# Fitting a nanobody to a La-type RNA-binding domain

The surface covered by this nanobody was a largely helical patch, with two phenylalanines, a leucine and a pair of threonines set among charged and polar side chains. It belonged to an HTH La-type RNA-binding domain-containing protein from Emiliania huxleyi.

Target sequence: MAEAASDSSLAPPAELVSQLGFYFSDSNLRRDRFLIRLTGADGTGAVPIETLATFNRVAAHTQDVGVIVAALRQAPGLVVSDDEQSVRRVSPLP

Starting nanobody (VHH): EVQLVESGGGLVQAGGSLRLSCVASGISVEKSPLAWYRQPPGNERDWVATILLSLILYADSVKGRFTVSRDNAKNTLYLQMNSLEPEDTATYYCWDRNNDIWGQGTLVTVSS

In silico complex, binder last:
């Protein structure tokens, strides 16, 4: 069942959830020359959600920050801040 | 086609200043995740600075001496380098994260 590229009205696209999870993953984050500067070397620094919206593979799904927030909340191992402005890993990189 | 072209490098004495330019085409410097890197002779590329929207981060080794700015009308990213030291000698590159494109680089040589 495909939740096609709709806005934030129901559920975020599964592919967006996967892409956001991948960015912060153990296998990718250390290799991402840009994102690692924001999170710090141990991977736990908070990243402004608006910065993720500028990444091409995120923008291809949506430009709606609310949809991005919803997708981040579904990605395992990530915590969105109370004010919904930033996201971080729960655990340091191994 | 995305292209980045650095310029402004040259020979400068320690304590001097230079401003590097990175002219972009095919992307917007205003809205793109961009960075400056440098490659000292015989070494790997080192991160210098990151700029995206209002976010600007600097490597500890350049903080307080280097400043990144933009001219959106010219679609150009700048690196103002002050209080230059011989350790700053390197080829300087701008980098576009979204396309993984580097410029050709501009050589900065700082003599003692």
């Amino acid at each position: 069942m495909a939740e096609a590229a709709s806005d934030s009205s129901l559920a975020p696209p599964a592919e967006l959830v996967s892409q956001l999870g991948f960015y912060f993953s153990d296998s990718n984050l250390r290799r991402d020359r840009f994102l690692i500067r924001l999170t710090g070397a141990d991977g736990t620094g908070a990243v402004p959600i608006e910065t993720l919206a500028t990444f091409n593979r995120v923008a291809a799904h949506t430009q709606d920050v609310g949809v991005i927030v919803a997708a981040l909340r579904q990605a395992p191992g990530l915590v969105v801040s109370d004010d919904e402005q930033s996201v971080r890993r729960v655990s340091p990189l191994p | 086609e995305v292209q980045l072209v650095e310029s402004g490098g040259g020979l400068v004495q320690a304590g001097g200043s230079l401003r590097l330019s990175c002219v972009a085409s095919g992307i917007s410097v205003e809205k793109s995740p961009l960075a400056w890197y440098r490659q000292p002779p015989g070494n790997e590329r080192d991160w210098v600075a990151t700029i995206l929207l209002s976010l600007i981060l600097y490597a500890d080794s350049v903080k307080g001496r280097f400043t990144v700015s933009r001219d959106n009308a010219k679609n150009t990213l700048y690196l103002q380098m002050n209080s230059l030291e011989p350790e700053d000698t390197a080829t300087y590159y701008c980098w576009d994260r979204n396309n993984d494109i580097w410029g050709q680089g501009t050589l900065v040589t700082v003599s003692s």

Residues are numbered sequentially along each chain, without an antibody numbering scheme. All structures and binding outcomes here were computed rather than measured.

In the starting model, the binder's CDR1 loop met the target's Phe34 and Phe55, while CDR2 spread from Phe34 to Arg37, Leu38, Glu50, Thr51 and Thr54. CDR3 covered target residues Asp32 to Phe34 and Thr54 to Asn56. A script chose the substitutions, and each was made in the best design so far, called the working design.

## Trial 1: N98G

With N98G in place in CDR3, the binder was predicted to fall far short of the starting design, which remained the working design. The binder's Asn98 had rested against the target's Phe55 and Asn56, hydrogen bonding to the backbone of Thr54 and Asn56 and to the Asn56 side chain. The glycine variant could not be placed reliably on the target. Glycine has no side chain and loosens a loop, so it may have removed an anchor and unsettled CDR3 at once.

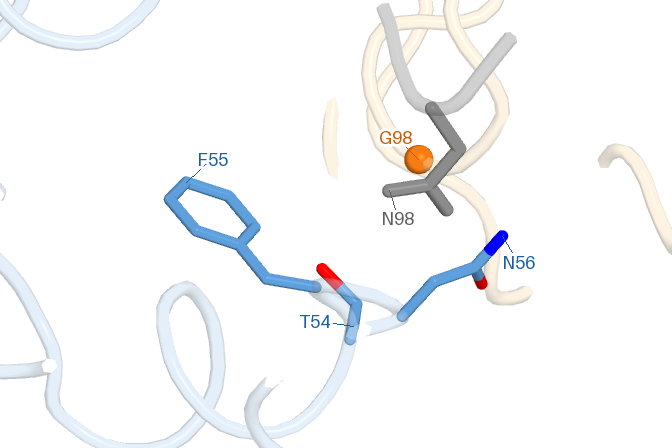
N98G beside the target's Thr54, Phe55 and Asn56, with the old residue in gray, the new one in orange and the target's residues in blue. Only one of the repeated predictions is pictured each time, with dashes for its possible hydrogen bonds; the text counts only contacts that most of the models share.

## Trial 2: R97N

R97N, also in CDR3, made the binder more potent than the working design in the prediction, and it was kept. The binder's Arg97 had formed a salt bridge with the target's Asp32 and leaned on Phe34 and Phe55, whereas Asn97 retained only the Phe34 contact. Those losses did not explain the gain. Perhaps holding a long, charged side chain beside two aromatic rings had cost more than the salt bridge returned.

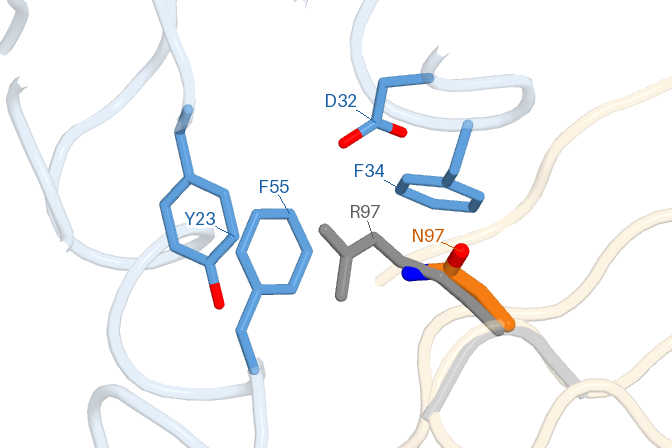
R97N with the target's Tyr23, Asp32, Phe34 and Phe55.

## Trial 3: N97V

Per the model, binding after N97V moved sharply downward from the working design, so asparagine stayed. The binder's Asn97 had touched the target's Phe34, but the valine variant yielded no trustworthy binding pose. Valine branches right next to the backbone and favors extended conformations, which may have been incompatible with this part of CDR3.

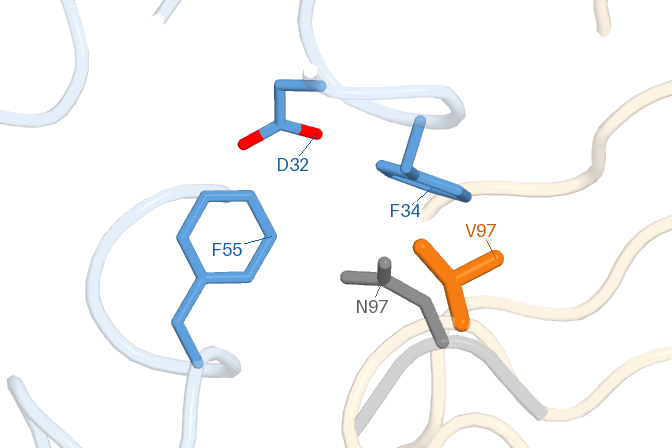
N97V laid onto the earlier design's pose, near the target's Asp32, Phe34 and Phe55.

## Trial 4: N97Y

With N97Y at the same CDR3 position, the binder was predicted to outperform the working design, and tyrosine was carried forward. Where Asn97 had reached only the target's Phe34, Tyr97 lay against Asp32, Phe34 and Phe55 and hydrogen bonded to Asp32. Tyrosine plausibly suited both sides of this mixed site, offering a ring to the phenylalanines and an uncharged hydroxyl to the carboxylate.

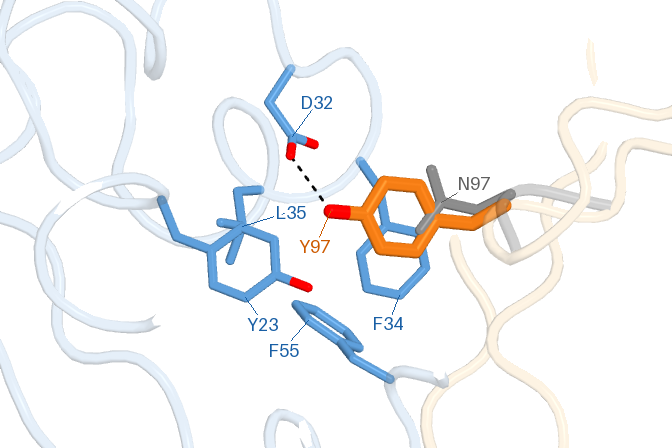
N97Y among the target's Tyr23, Asp32, Phe34, Leu35 and Phe55.

## Trial 5: D100S

D100S, further along CDR3, left the binder's expected potency about equal to that of the working design and was not adopted. The binder's Asp100 had formed a salt bridge with the target's Arg33 in the starting model, but by now only grazed it. Ser100 made no consistent target contact. A charge pair that comes and goes probably contributed little.

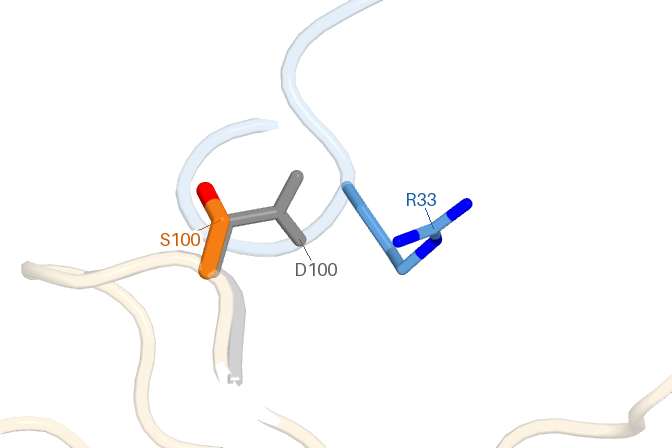
D100S next to the target's Arg33.

## Trial 6: N98S

Modelled binding after N98S in CDR3 dropped far below that of the working design, and Asn98 was retained. Serine only brushed the target's Asn56, giving up asparagine's hydrogen bonds to Thr54 and Asn56 and its contact with Phe55. Being polar was apparently not enough. An asparagine amide reaches further than a serine hydroxyl and carries its donor and acceptor on separate atoms, which helps it bridge several partners.

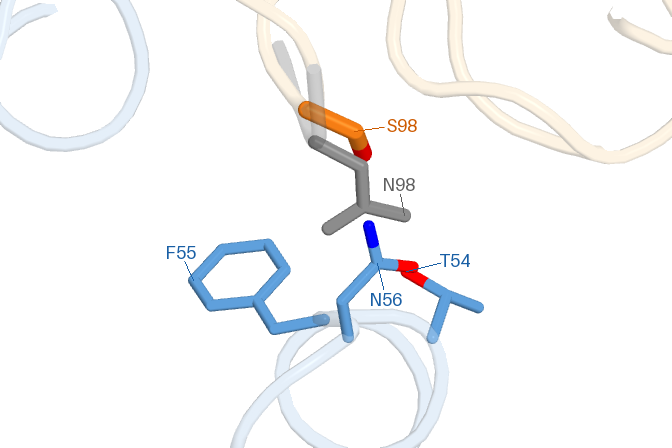
N98S facing the target's Thr54, Phe55 and Asn56.

## Trial 7: P33Y

With P33Y in CDR1, the binder was predicted to trail the working design by a wide margin, and the substitution was dropped. The binder's Pro33 had nestled against the target's Phe34, Thr54 and Phe55. With tyrosine, the model found no dependable arrangement of the complex. The large ring may have crowded a snug site, and the loop may also have missed proline's rigidity.

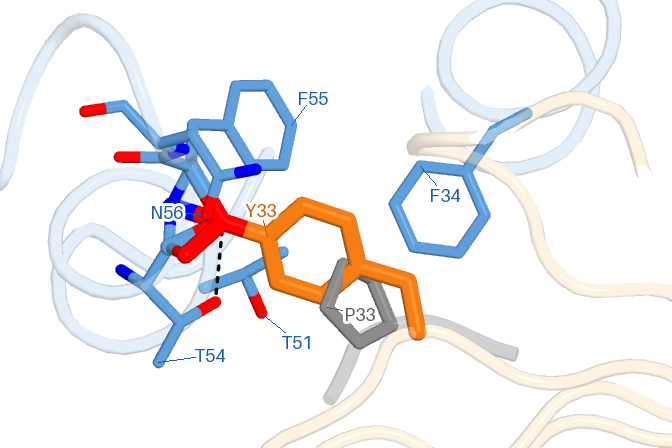
P33Y with the target's Phe34, Thr51, Thr54, Phe55 and Asn56.

## Trial 8: S54R

S54R in CDR2 gave a binder predicted to be about as potent as the working design, which stayed unchanged. The binder's Ser54 had hydrogen bonded to the target's Glu50, while arginine found no lasting partner despite its complementary charge. The lost bond was probably worth little, as is common where water can compete.

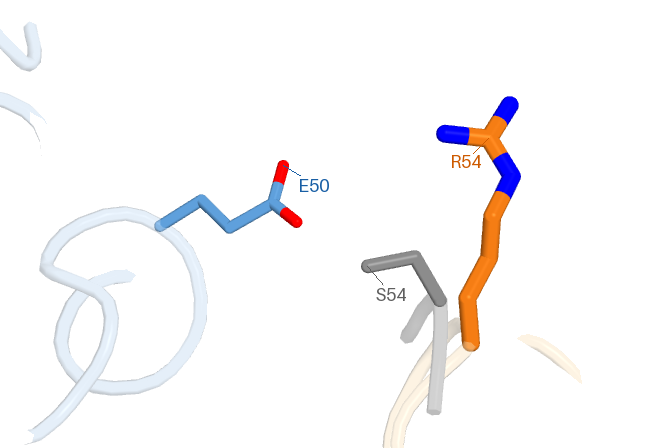
S54R near the target's Glu50.

## Trial 9: L34Q

Computed binding after L34Q in CDR1 fell steeply relative to the working design, so leucine remained. The binder's Leu34 had made only glancing contact with the target's Phe34, and glutamine made none that persisted. So small a change in contacts did not account for the result. Leucine may instead have supported the nanobody's own fold, holding the neighboring Pro33 in position.

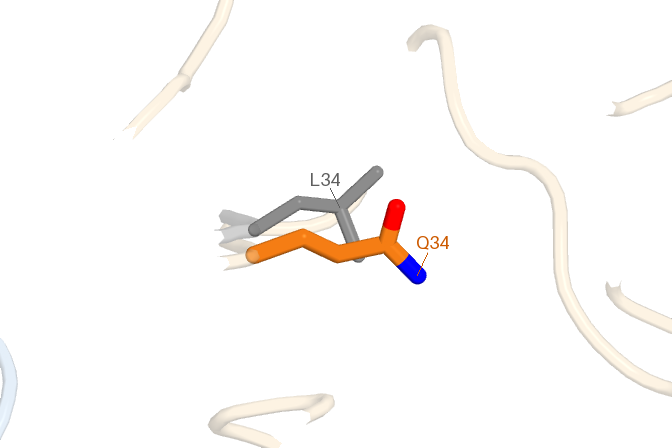
L34Q in the binder, with no target residue close enough to be drawn.

## Trial 10: L52V

With L52V in CDR2, the binder surpassed the working design in the prediction, and valine was carried forward alongside Tyr97. Just before this substitution, the binder's Leu52 had contacted the target's Phe34 and Leu38. Val52 kept Phe34 and exchanged Leu38 for Thr51 and Thr54. Leucine had also reached those threonines in the starting model, so the advantage may have come from a more comfortable fit of the shorter hydrophobic side chain.

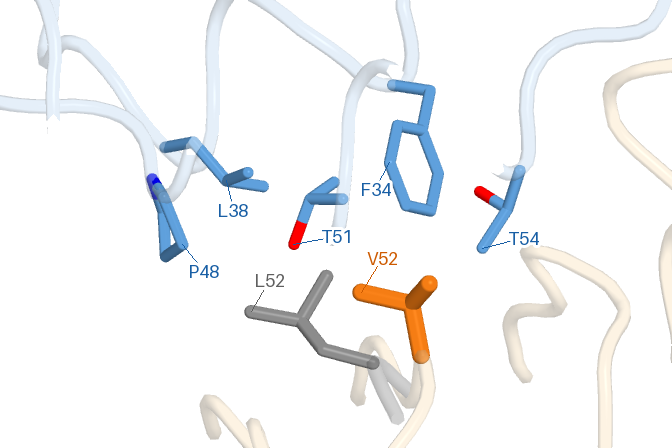
L52V among the target's Phe34, Leu38, Pro48, Thr51 and Thr54.

## Trial 11: P33Y

P33Y, now tried with Val52 present, rendered the binder far less potent than the working design in the model, and proline stayed. Once again, the contacts of the binder's Pro33 with the target's Phe34, Thr54 and Phe55 gave way to an uncertain pose. A smaller side chain in CDR2 had apparently done nothing to accommodate tyrosine in CDR1.

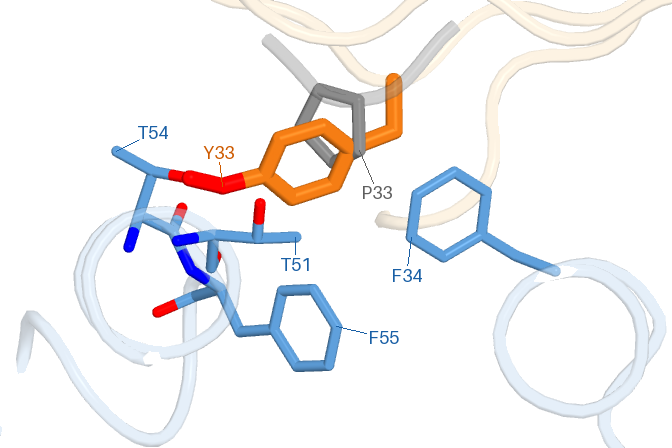
P33Y beside the target's Phe34, Thr51, Thr54 and Phe55.

## Trial 12: L53N

Per the model, binding after L53N in CDR2 moved neither up nor down appreciably, and the working design kept leucine. The binder's Leu53 had lain against the target's Glu50 and Thr54. Asparagine lost Thr54 but stayed against Glu50 and hydrogen bonded to its backbone. The new bond may have roughly repaid the lost packing.

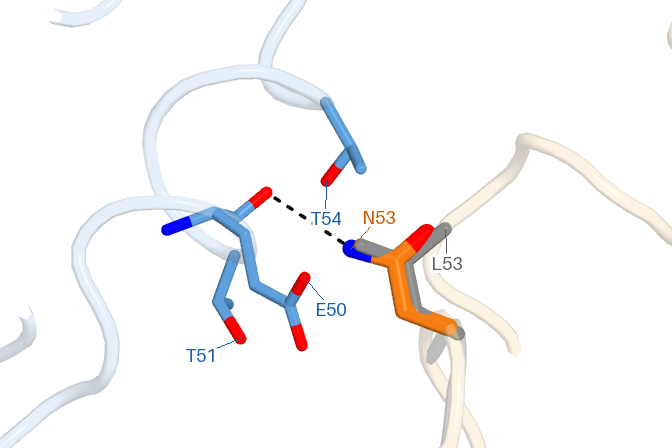
L53N with the target's Glu50, Thr51 and Thr54.

## Trial 13: L55Q

With L55Q in CDR2, the binder was predicted to roughly match the working design, and the substitution was set aside. The binder's Leu55 had rested on the target's Leu38, whereas glutamine merely skimmed Leu38, Pro48 and Thr51. The binder's Pro33 also lost touch with the target's Thr54. The even outcome suggested that neither of the original contacts was essential.

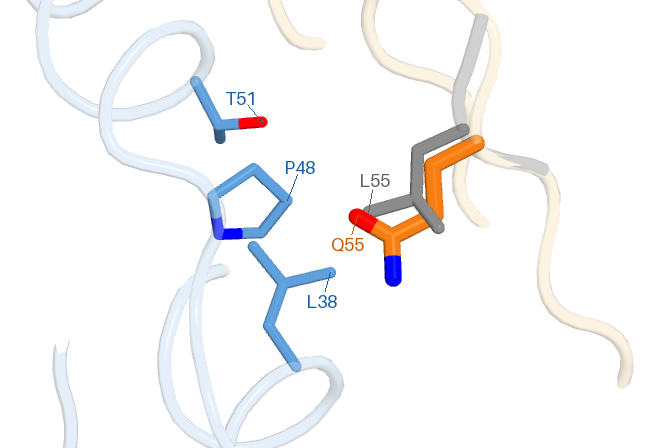
L55Q near the target's Leu38, Pro48 and Thr51.

## Trial 14: N98S

N98S, repeated with Val52 present, made the binder less potent than the working design by the model's estimate and was not kept. Ser98 held on to the target's Asn56 through packing and a backbone hydrogen bond, and the binder's Asn99 gained a hydrogen bond to the same residue. However, Asn98's bond to the target's Thr54 and its contact with Phe55 were gone. The loop seemed able to replace only part of what the amide had supplied.

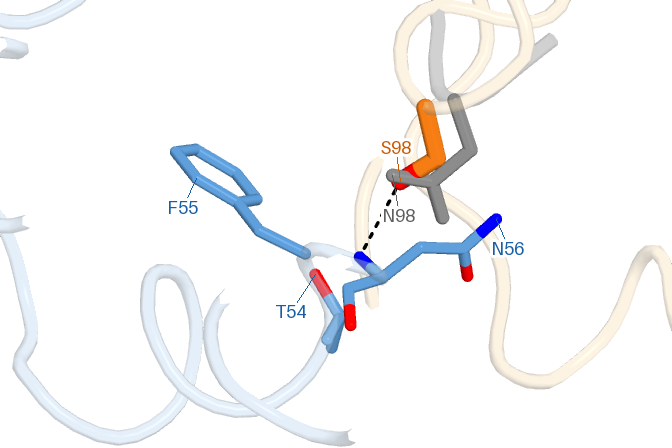
N98S alongside the target's Thr54, Phe55 and Asn56.

## Trial 15: Y97Q

Predicted binding after Y97Q in CDR3 moved downward from the working design, so Tyr97 stayed. Glutamine still reached the target's Phe34 and Phe55 but lost both the packing and the hydrogen bond with Asp32. A new contact between the binder's framework Trp102 and the target's Arg33 did not make up the difference. Tyrosine's advantage probably lay in its ring, its bond to Asp32, or both.

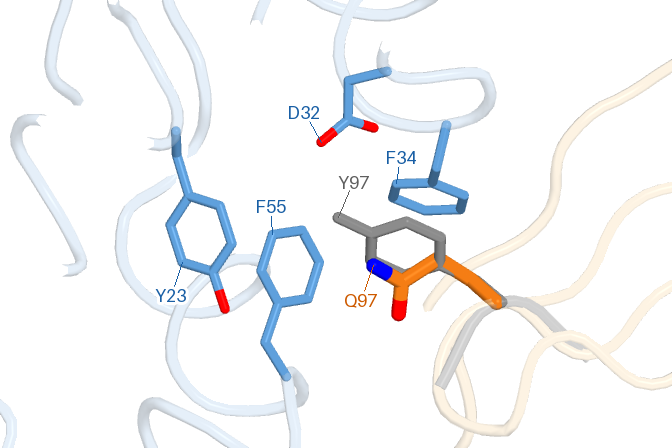
Y97Q with the target's Tyr23, Asp32, Phe34 and Phe55.

## Trial 16: L55I

With L55I in CDR2, the binder came out about level with the working design in the prediction, and leucine was retained. Isoleucine preserved the contact with the target's Leu38 and added one with Pro48. Together with the glutamine result, this suggested a tolerant position where extra packing brought little benefit.

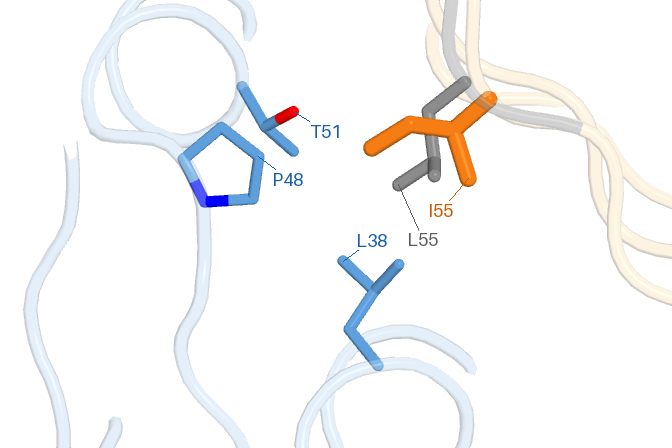
L55I beside the target's Leu38, Pro48 and Thr51.

## The final design

The best design carried L52V/R97Y relative to the start, with position 97 having passed through asparagine. It was predicted to bind far better than the starting nanobody, and its interface was modelled with confidence.

Final sequence: EVQLVESGGGLVQAGGSLRLSCVASGISVEKSPLAWYRQPPGNERDWVATIVLSLILYADSVKGRFTVSRDNAKNTLYLQMNSLEPEDTATYYCWDYNNDIWGQGTLVTVSS

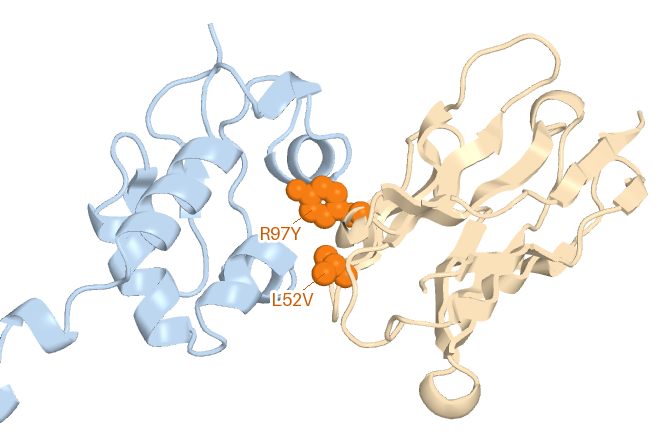
The whole final complex, with the target in pale blue, the binder in pale orange and the L52V/R97Y side chains as orange spheres.

## What this target wants from a binder

The predictions favored a close fit around the target's Phe34 and Phe55, supported by well-placed hydrogen bonds. On the binder, that meant a compact proline at 33, a short hydrophobic valine at 52, a tyrosine at 97 that could also reach the target's Asp32, and an asparagine at 98 to engage its Thr54 and Asn56. The binder's Leu34 also mattered, possibly as structural support. Its Trp47, Thr50, Leu57 and Trp95 contributed further packing, although they were never varied.

The predictions were largely indifferent to the substitutions tried at binder positions 53, 54, 55 and 100, and they gave little reason to pursue salt bridges. They argued against a bulky tyrosine at 33, a polar glutamine at 34, a branched valine at 97, and shortening Asn98 to serine or glycine.